Antibody Fv design against a Fervidobacterium PD-(D/E)XK nuclease superfamily protein

The target is a PD-(D/E)XK nuclease superfamily protein from Fervidobacterium, possibly a single domain of it. The site is a largely hydrophobic surface formed by the N-terminal helix, several strands and adjoining loops. The binder is an antibody Fv of 231 residues.

Target sequence: MISGILFGSGVYHEIEKEVSGGIIDILIENNGVAYIIELKVDKSAKEALEQIKERRYYEGFTSKKCYLIGVSIDSRLKNIKEWTYEVIEAK

Starting design: VH: EVQLVESGGGLVQPGGSLRLSCAASGFNFLFFAIHWVRQAPGKGLEWVASIIPIFGLTSYADSVKGRFTISADTSKNTAYLQMNSLRAEDTAVYYCARDDIFDDPEDRPYWGQGTLVTVSS VL: DIQMTQSPSSLSASVGDRVTITCRASQSIDDDLAWYQQKPGKAPKLLIYSASYLDSGVPSRFSGSRSGTDFTLTISSLQPEDFATYYCQQSRKQPLPTSTFGQGTKVEIK

Folding the sequences together gives this model.
């Protein structure tokens, strides 16, 4: 899945990254941009995105442009069903 | 410099198979959508299939569902279109194109030059 | 699925004319629309992306605009090299990646 793809790519990433608001499922940092990914099984991508926003996982990254990314996984297909995102510009 | 190079086109018999490649360079392949688009002789542009490599997320036009499979190999920065059960109406020039998944205006779309697939007895 | 309704399917015009081509999306696509020019025997050429951004090297007589789900390509003063077929393309990536095209508009000499 995403973690296997990231290992094959060589892109800097962290799995289950601890931050003040909780645990980020996947954090990617590339070219001065942070990507904060939350995965939900059999829930909407919007619900995953809203968790990132509610728990403010991005607060430690405000010096960078941040993409907040919600991903929905279909448990029957064991595959990604949908995704959504928001951007927070660097301060 | 952003480049997309298609390859693998050729002549194939109806019912046969062919695999197209789209080799990408000059950008981070993971954060883009890759589209296959085709144009039959004298016809308009037709979307075929898409993938977002970081998610492995795919979609297909109804005309190719069950016959074509899009995939990506991130270690090679390359997308593929496996075409099975080919028909005469699949004859076309096949283009690959990249598209930004975050709709950043600085990440304009790019197209390759295309590869010709001819399905004929 | 997102449907793109492009109009007109063809038009006749003279050099110097103002030409307007429209595409309507069946649902909101924000600014995820591109315009392409294609001449016979050639690959499509990008003119405009993100609804209104002119691609490098494209003459300033080309412009794109959006009003809701209606998108317009305008050629302010048609030139001999502008007789071609024009396509709009939507490319929403959410929830799933798609990329659908209008049927095209052939611009011909009057």
């Amino acid at each position: 899945m995403i973690s296997g793809i990231l290992f094959g790519s060589g892109v800097y990433h962290e799995i289950e990254k601890e931050v003040s608001g909780g645990i980020i499922d996947i954090l990617i940092e590339n070219n001065g941009v942070a990507y904060i990914i939350e995965l939900k099984v059999d829930k909407s991508a919007k619900e995953a995105l809203e968790q990132i926003k509610e728990r403010r996982y991005y607060e430690g990254f405000t010096s960078k442009k941040c993409y907040l990314i919600g991903v929905s996984i279909d448990s029957r297909l064991k595959n990604i069903k949908e995704w959504t995102y928001e951007v927070i510009e660097a301060k | 410099e952003v480049q997309l190079v298609e390859s693998g086109g050729g002549l194939v018999q109806p019912g046969g198979s062919l695999r197209l490649s789209c080799a990408a360079s000059g950008f981070n392949f993971l954060f883009f959508a890759i589209h296959w688009v085709r144009q039959a002789p004298g016809k308009g542009l037709e979307w075929v299939a898409s993938i977002i490599p970081i998610f492995g997320l795919t979609s297909y036009a109804d005309s190719v569902k069950g016959r074509f499979t899009i995939s990506a190999d991130t270690s090679k920065n390359t997308a593929y279109l496996q075409m099975n059960s080919l028909r005469a109406e699949d004859t076309a020039v096949y283009y690959c194109a990249r598209d930004d998944i975050f709709d950043d205006p600085e990440d304009r779309p790019y197209w390759g030059q295309g590869t010709l697939v001819t399905v004929s007895s | 699925d997102i449907q793109m309704t492009q109009s007109p399917s063809s038009l006749s015009a003279s050099v110097g004319d103002r030409v307007t081509i429209t595409c309507r999306a069946s649902q909101s696509i924000d600014d995820d629309l591109a315009w392409y020019q294609q001449k016979p025997g050639k690959a499509p050429k990008l003119l405009i992306y993100s609804a209104s951004y002119l691609d490098s090297g494209v003459p300033s007589r080309f412009s794109g605009s959006r009003s809701g789900t209606d998108f317009t390509l305008t050629i302010s003063s048609l030139q001999p090299e502008d007789f071609a077929t024009y396509y709009c393309q939507q490319s929403r990536k959410q929830p799933l990646p798609t990329s659908t095209f209008g049927q095209g508009t052939k611009v011909e000499i009057k």

Binder residues carry the prefix H: (heavy chain) or L: (light chain) and are numbered sequentially along each chain. Unprefixed residues, such as Trp83, belong to the target. Each variant is built on the current lead, the best design so far, and compared with it. All structures and binding effects here are computed, and none is measured.

1. H:p.Phe31Leu/H:p.Phe55Arg is expected to hurt badly, and the starting design remains the current lead. H:Phe31 in CDR-H1 rests on Ile28 and Tyr35, while H:Phe55 in CDR-H2 sits among Ile2, Ile69, Val71, Ile80 and Trp83. The variant cannot be placed reliably on the target. Burying a charge in that hydrophobic pocket is a likely cause, though the two substitutions are not separated.

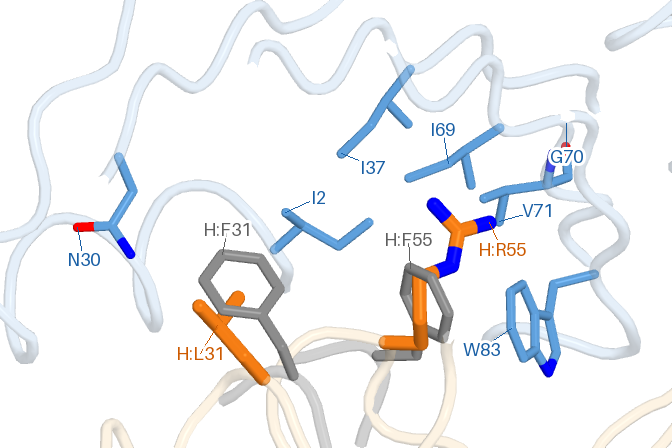
H:p.Phe31Leu/H:p.Phe55Arg laid onto the earlier pose near Ile2, Asn30, Ile69, Val71 and Trp83, with old side chains gray, new ones orange and target residues blue. Only one of the repeated predictions is pictured each time, with dashes for its possible hydrogen bonds; the description keeps to bonds found in a majority of the models.

2. H:p.Phe31Tyr/L:p.Lys93Thr is also expected to hurt severely and is dropped. H:Tyr31 keeps Tyr35 and hydrogen-bonds to Asn30, but gives up Ile28. In CDR-L3, L:Thr93 preserves the backbone hydrogen bond to Trp83. Elsewhere, H:Ile54 reaches Ile28, H:Thr74 engages Ser9, and the salt bridge from H:Asp104 to Lys65 disappears. The new polar contacts apparently do not repay the losses, and either substitution could be responsible.

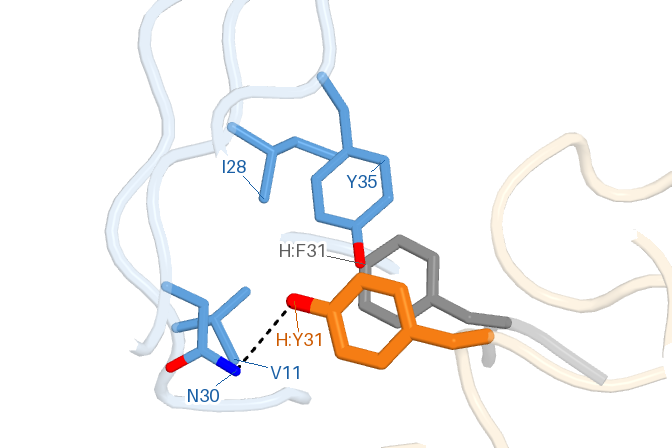
H:p.Phe31Tyr with Val11, Ile28, Asn30 and Tyr35.

3. L:p.Leu96Lys is expected to help, and this variant becomes the current lead. Both the old and the new side chain at this CDR-L3 position only graze Lys81, so the contacts do not explain the gain. A polar residue may simply suit the edge of the interface better than leucine does.

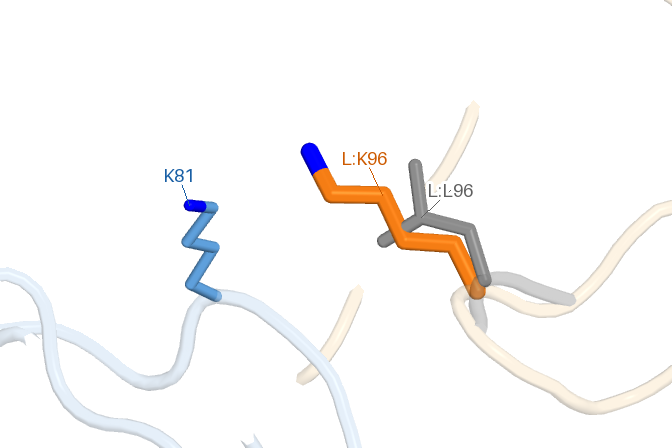
L:p.Leu96Lys beside Lys81.

4. The pair H:p.Glu106Lys/L:p.Gln94Ile is expected to help, and both substitutions are carried forward. L:Gln94 lies against Trp83 and Tyr85, and isoleucine keeps these while adding Thr84. H:Leu57 also picks up Lys81. A branched hydrophobic side chain plausibly fits this aromatic stretch of strand better than an amide. Position H:106 in CDR-H3 has no lasting contact before or after, but its charge reversal may share the credit.

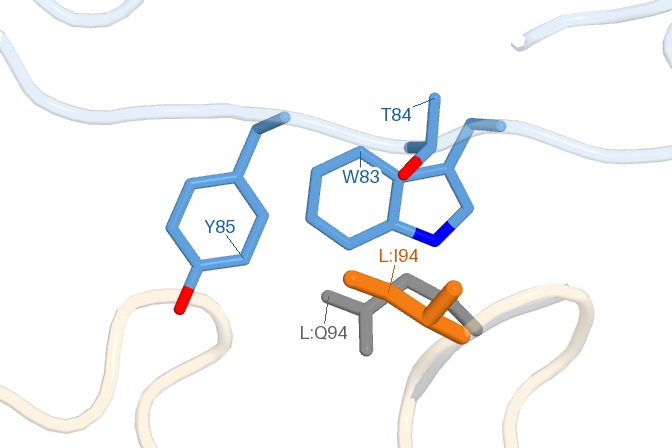
L:p.Gln94Ile with Trp83, Thr84 and Tyr85.

5. H:p.Pro53Tyr/H:p.Ile101Trp is expected to hurt heavily, so variant 4 stays the current lead. In CDR-H2, tyrosine turns the proline's glancing contact with Ile5 into a firmer one. In CDR-H3, tryptophan keeps Trp83 and extends to Ile69. H:Phe31 and H:Ile54 gain contacts too, while H:Leu57 loses Lys81. The added contacts do not account for the result. Losing the proline may unsettle its loop, or the large rings may crowd the interface.

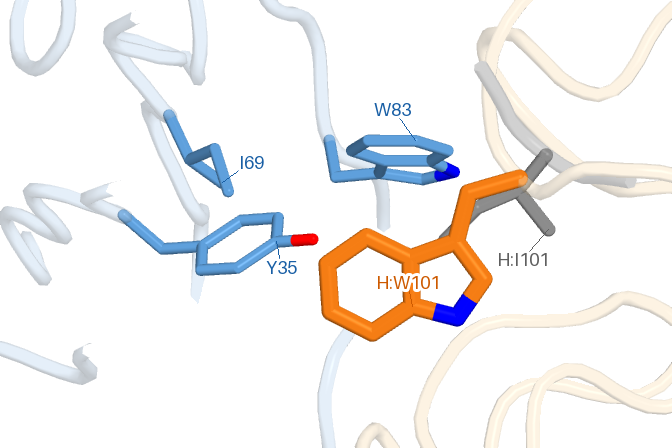
H:p.Ile101Trp with Tyr35, Ile69 and Trp83.

6. On its own, H:p.Leu57Tyr is expected to hurt and is not kept. The CDR-H2 leucine touches Ile80 and Lys81. Tyrosine covers Ile80, Glu82 and Trp83 and hydrogen-bonds to the Lys81 backbone. However, H:Phe55 loses Ile2 and H:Ile54 loses Leu6, alongside shifts in CDR-H1. The bigger side chain seems to improve its own contacts at the price of drawing its loop away from the helix.

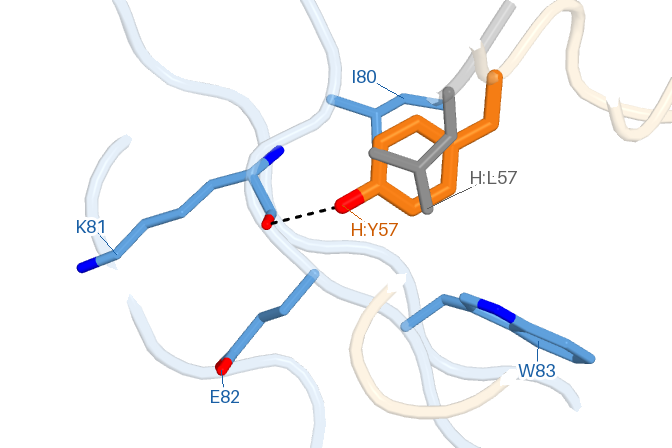
H:p.Leu57Tyr with Ile80, Lys81, Glu82 and Trp83.

7. H:p.Phe102Leu/L:p.Lys93Asn is expected to make little difference, and the current lead stands. Leucine in CDR-H3 reaches the same residues as phenylalanine (Tyr35, Tyr67, Ile69, Trp83 and Tyr85), with a backbone hydrogen bond to Tyr85. L:Asn93 retains the backbone bond to Trp83, which needs no particular side chain. H:Asp103 gains a salt bridge to Lys65 and a hydrogen bond to Tyr67. A neutral pair can still conceal opposing effects.

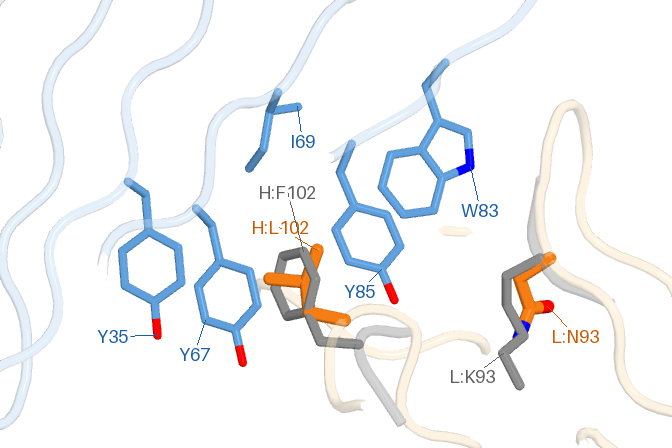
H:p.Phe102Leu/L:p.Lys93Asn with Tyr35, Tyr67, Ile69, Trp83 and Tyr85.

8. Changing adjacent CDR-L3 residues with L:p.Ile94His/L:p.Pro95Asn is expected to hurt, and neither is retained. Histidine keeps only Trp83, losing Thr84 and Tyr85. L:Asn95 touches Glu82 but lacks the main-chain hydrogen bond with Trp83 seen with proline. The loop probably lies less snugly along the strand, through lost hydrophobic surface, lost rigidity or both.

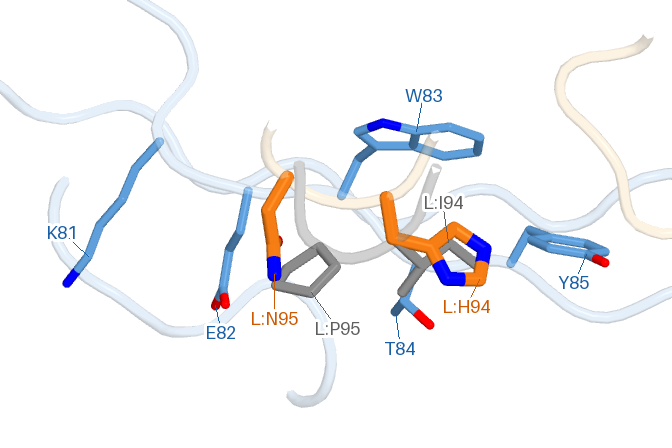
L:p.Ile94His/L:p.Pro95Asn along the stretch from Lys81 to Tyr85.

9. H:p.Phe55Tyr is expected to hurt greatly and is set aside. The phenylalanine is surrounded by Ile2, Ile69, Val71, Ile80 and Trp83, and with tyrosine no dependable binding arrangement emerges. The only chemical difference is a hydroxyl, which suggests that the pocket has neither room nor a hydrogen-bonding partner for it. This also fits the arginine in variant 1.

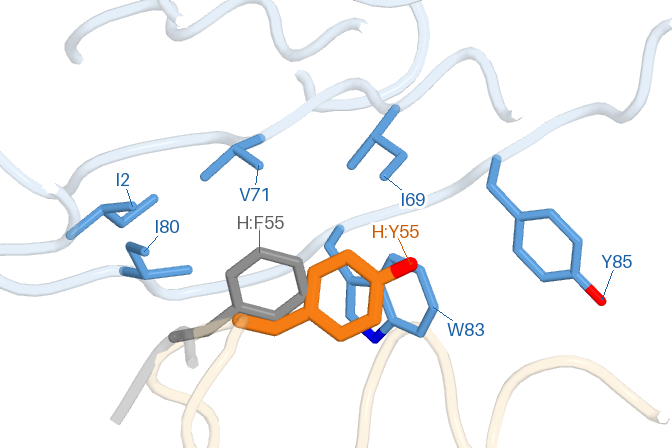
H:p.Phe55Tyr laid onto the earlier pose among Ile2, Ile69, Val71, Ile80, Trp83 and Tyr85.

10. With H:p.Ile54Glu/H:p.Phe102Met, the change is expected to hurt sharply, and the current lead holds. H:Ile54 normally leans on Leu6 in the helix, and H:Phe102 fills the mostly aromatic patch around Tyr67. The variant's position on the target is too uncertain to assign contacts. A carboxylate facing leucine and a flexible chain replacing a flat ring could each be costly.

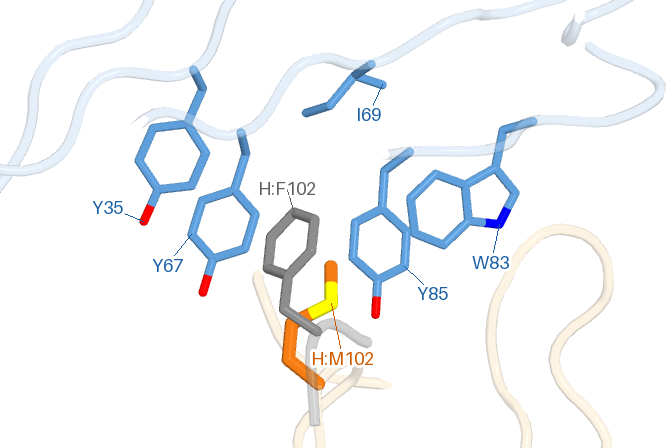
H:p.Phe102Met laid onto the earlier pose with Tyr35, Tyr67, Ile69, Trp83 and Tyr85.

11. H:p.Phe31Val alone is expected to hurt by a wide margin and is discarded. Valine still touches Tyr35 but falls short of Ile28. H:Ile54 takes up Ile28 instead, H:Phe55 loses Ile2 and H:Leu57 loses Lys81, while H:Asp103 gains a hydrogen bond to Tyr85. The phenyl ring therefore seems both to cover its own patch and to keep CDR-H2 in position.

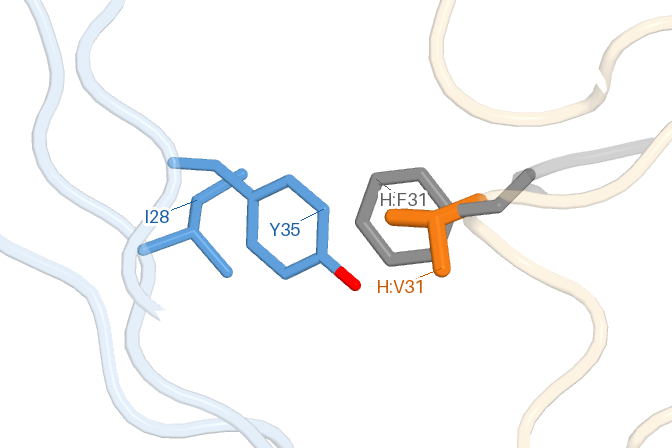
H:p.Phe31Val with Ile28 and Tyr35.

12. H:p.Asp103Glu is expected to be neutral and is not adopted. The CDR-H3 aspartate merely brushes Tyr85, whereas the glutamate forms a hydrogen bond to it through the backbone. The charge is unchanged, and the extra side-chain length appears to offer nothing at this peripheral position.

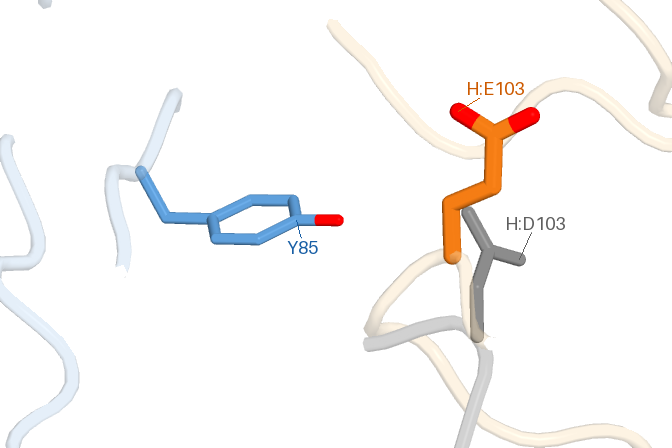
H:p.Asp103Glu beside Tyr85.

13. H:p.Phe102Leu, this time by itself, is expected to hurt, leaving variant 4 as the current lead. Leucine keeps Tyr35, Tyr67, Trp83 and Tyr85 but misses Ile69, and H:Ile54 loses Leu6. The smaller side chain probably underfills the patch. The same substitution is tolerated in variant 7, so L:Asn93 or the accompanying contacts of H:Asp103 may compensate there.

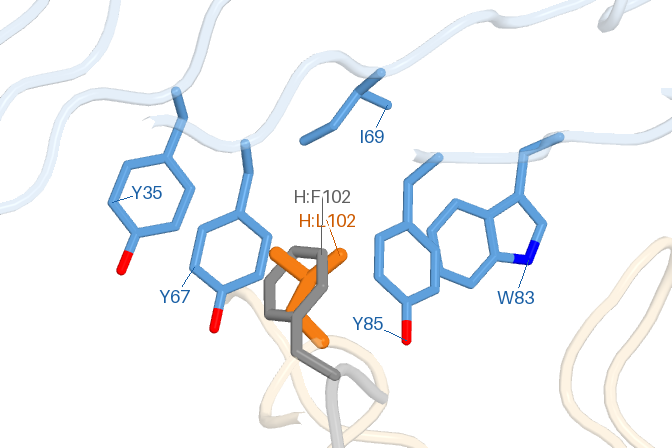
H:p.Phe102Leu with Tyr35, Tyr67, Ile69, Trp83 and Tyr85.

14. The combination H:p.Phe55Tyr/H:p.Asp103Ile is expected to hurt badly and goes no further. It alters both the ring in the hydrophobic pocket and the aspartate that skims Tyr85, and the modelling finds no convincing placement. H:Tyr55 alone does the same in variant 9. The isoleucine brings no rescue, and its own effect cannot be judged.

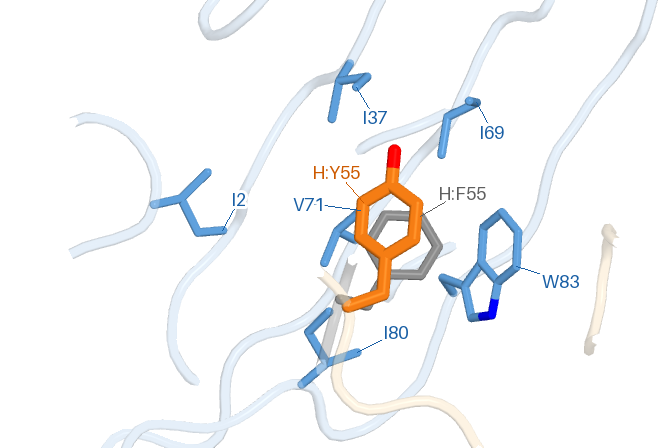
H:p.Phe55Tyr with Ile2, Ile37, Ile69, Val71, Ile80 and Trp83.

15. H:p.Ile101Phe is expected to hurt, and the current lead is unchanged. Either side chain contacts only Trp83. Around it, H:Phe31 gains Val11 and Asn30, H:Asp103 hydrogen-bonds to Tyr85, and H:Leu30 loses Ser9. These shifts give no clear explanation. Taken with the tryptophan in variant 5, the result suggests that a rigid aromatic ring fits poorly here.

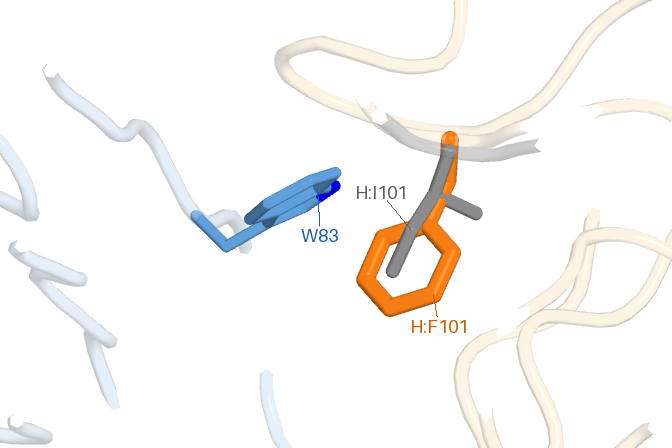
H:p.Ile101Phe beside Trp83.

16. H:p.Ile101Met/H:p.Asp107Asn is expected to help, and the variant takes over as the current lead. Methionine keeps the contact with Trp83, and its flexible chain may settle against the indole more easily than a ring does. Position H:107 in CDR-H3 loses a negative charge and stays clear of the target. H:Phe31 gains Asn30 and H:Leu57 loses Ile80. The contacts change little, and neither substitution can be credited alone.

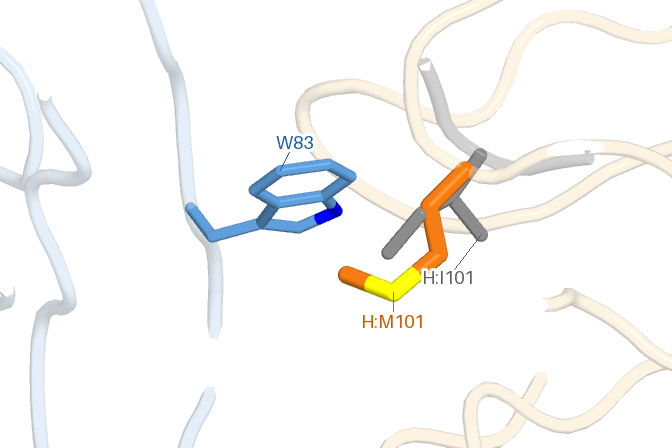
H:p.Ile101Met beside Trp83.

17. For H:p.Ala33Val/L:p.Lys96Gln, binding is expected to stay about the same, and neither substitution is carried forward. Position H:33 in CDR-H1 makes no persistent contact with either side chain. L:Lys96, which by now rests against Lys81, gives way to a glutamine that hydrogen-bonds to that residue's backbone, and H:Leu57 regains Ile80. This suggests that L:96 accepts a long polar side chain with or without a charge.

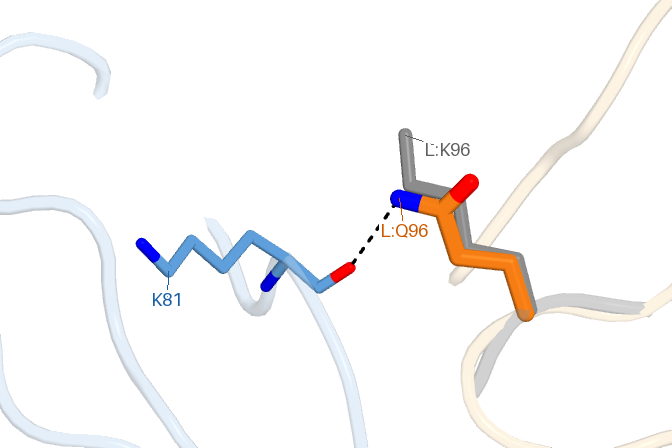
L:p.Lys96Gln beside Lys81.

The best design overall is variant 16, which carries H:p.Ile101Met/H:p.Glu106Lys/H:p.Asp107Asn and L:p.Gln94Ile/L:p.Leu96Lys. It is predicted to bind far better than the starting design, and its interface is modelled with confidence.

Final design: VH: EVQLVESGGGLVQPGGSLRLSCAASGFNFLFFAIHWVRQAPGKGLEWVASIIPIFGLTSYADSVKGRFTISADTSKNTAYLQMNSLRAEDTAVYYCARDDMFDDPKNRPYWGQGTLVTVSS VL: DIQMTQSPSSLSASVGDRVTITCRASQSIDDDLAWYQQKPGKAPKLLIYSASYLDSGVPSRFSGSRSGTDFTLTISSLQPEDFATYYCQQSRKIPKPTSTFGQGTKVEIK

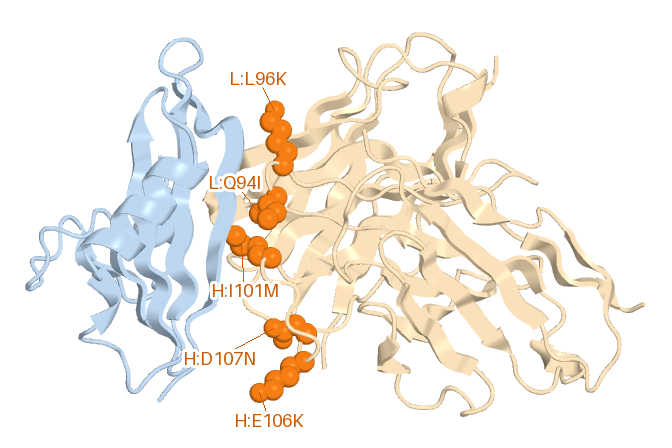
The whole final complex, with the target pale blue, the binder pale orange and side chains that differ from the start as orange spheres.

For this target, the predictions favor keeping the phenylalanines that carry the interface. H:Phe55 fills the pocket lined by Ile2, Val71, Ile80 and Trp83, where even an added hydroxyl is very costly. H:Phe31 spans Ile28, Asn30 and Tyr35. H:Phe102 covers Tyr35, Tyr67, Ile69, Trp83 and Tyr85.

Around Trp83, the predictions favor nonaromatic hydrophobic residues: methionine or isoleucine at H:101, leucine at H:57 and isoleucine at L:94. The best design also keeps H:Ile54 against Leu6, the backbone hydrogen bonds from L:93 and L:Pro95 to Trp83, and the salt bridge from H:Asp104 to Lys65. At the edge, a long polar residue suits L:96. Removing acidic side chains at H:106 and H:107 accompanies predicted gains, though neither change is tested alone.

The things to avoid are polar or charged groups in the H:55 pocket, smaller side chains at H:31 or H:102, and aromatic bulk at H:57 or H:101. Extra contacts are a poor guide by themselves, since several variants gain them and are still predicted to bind less well.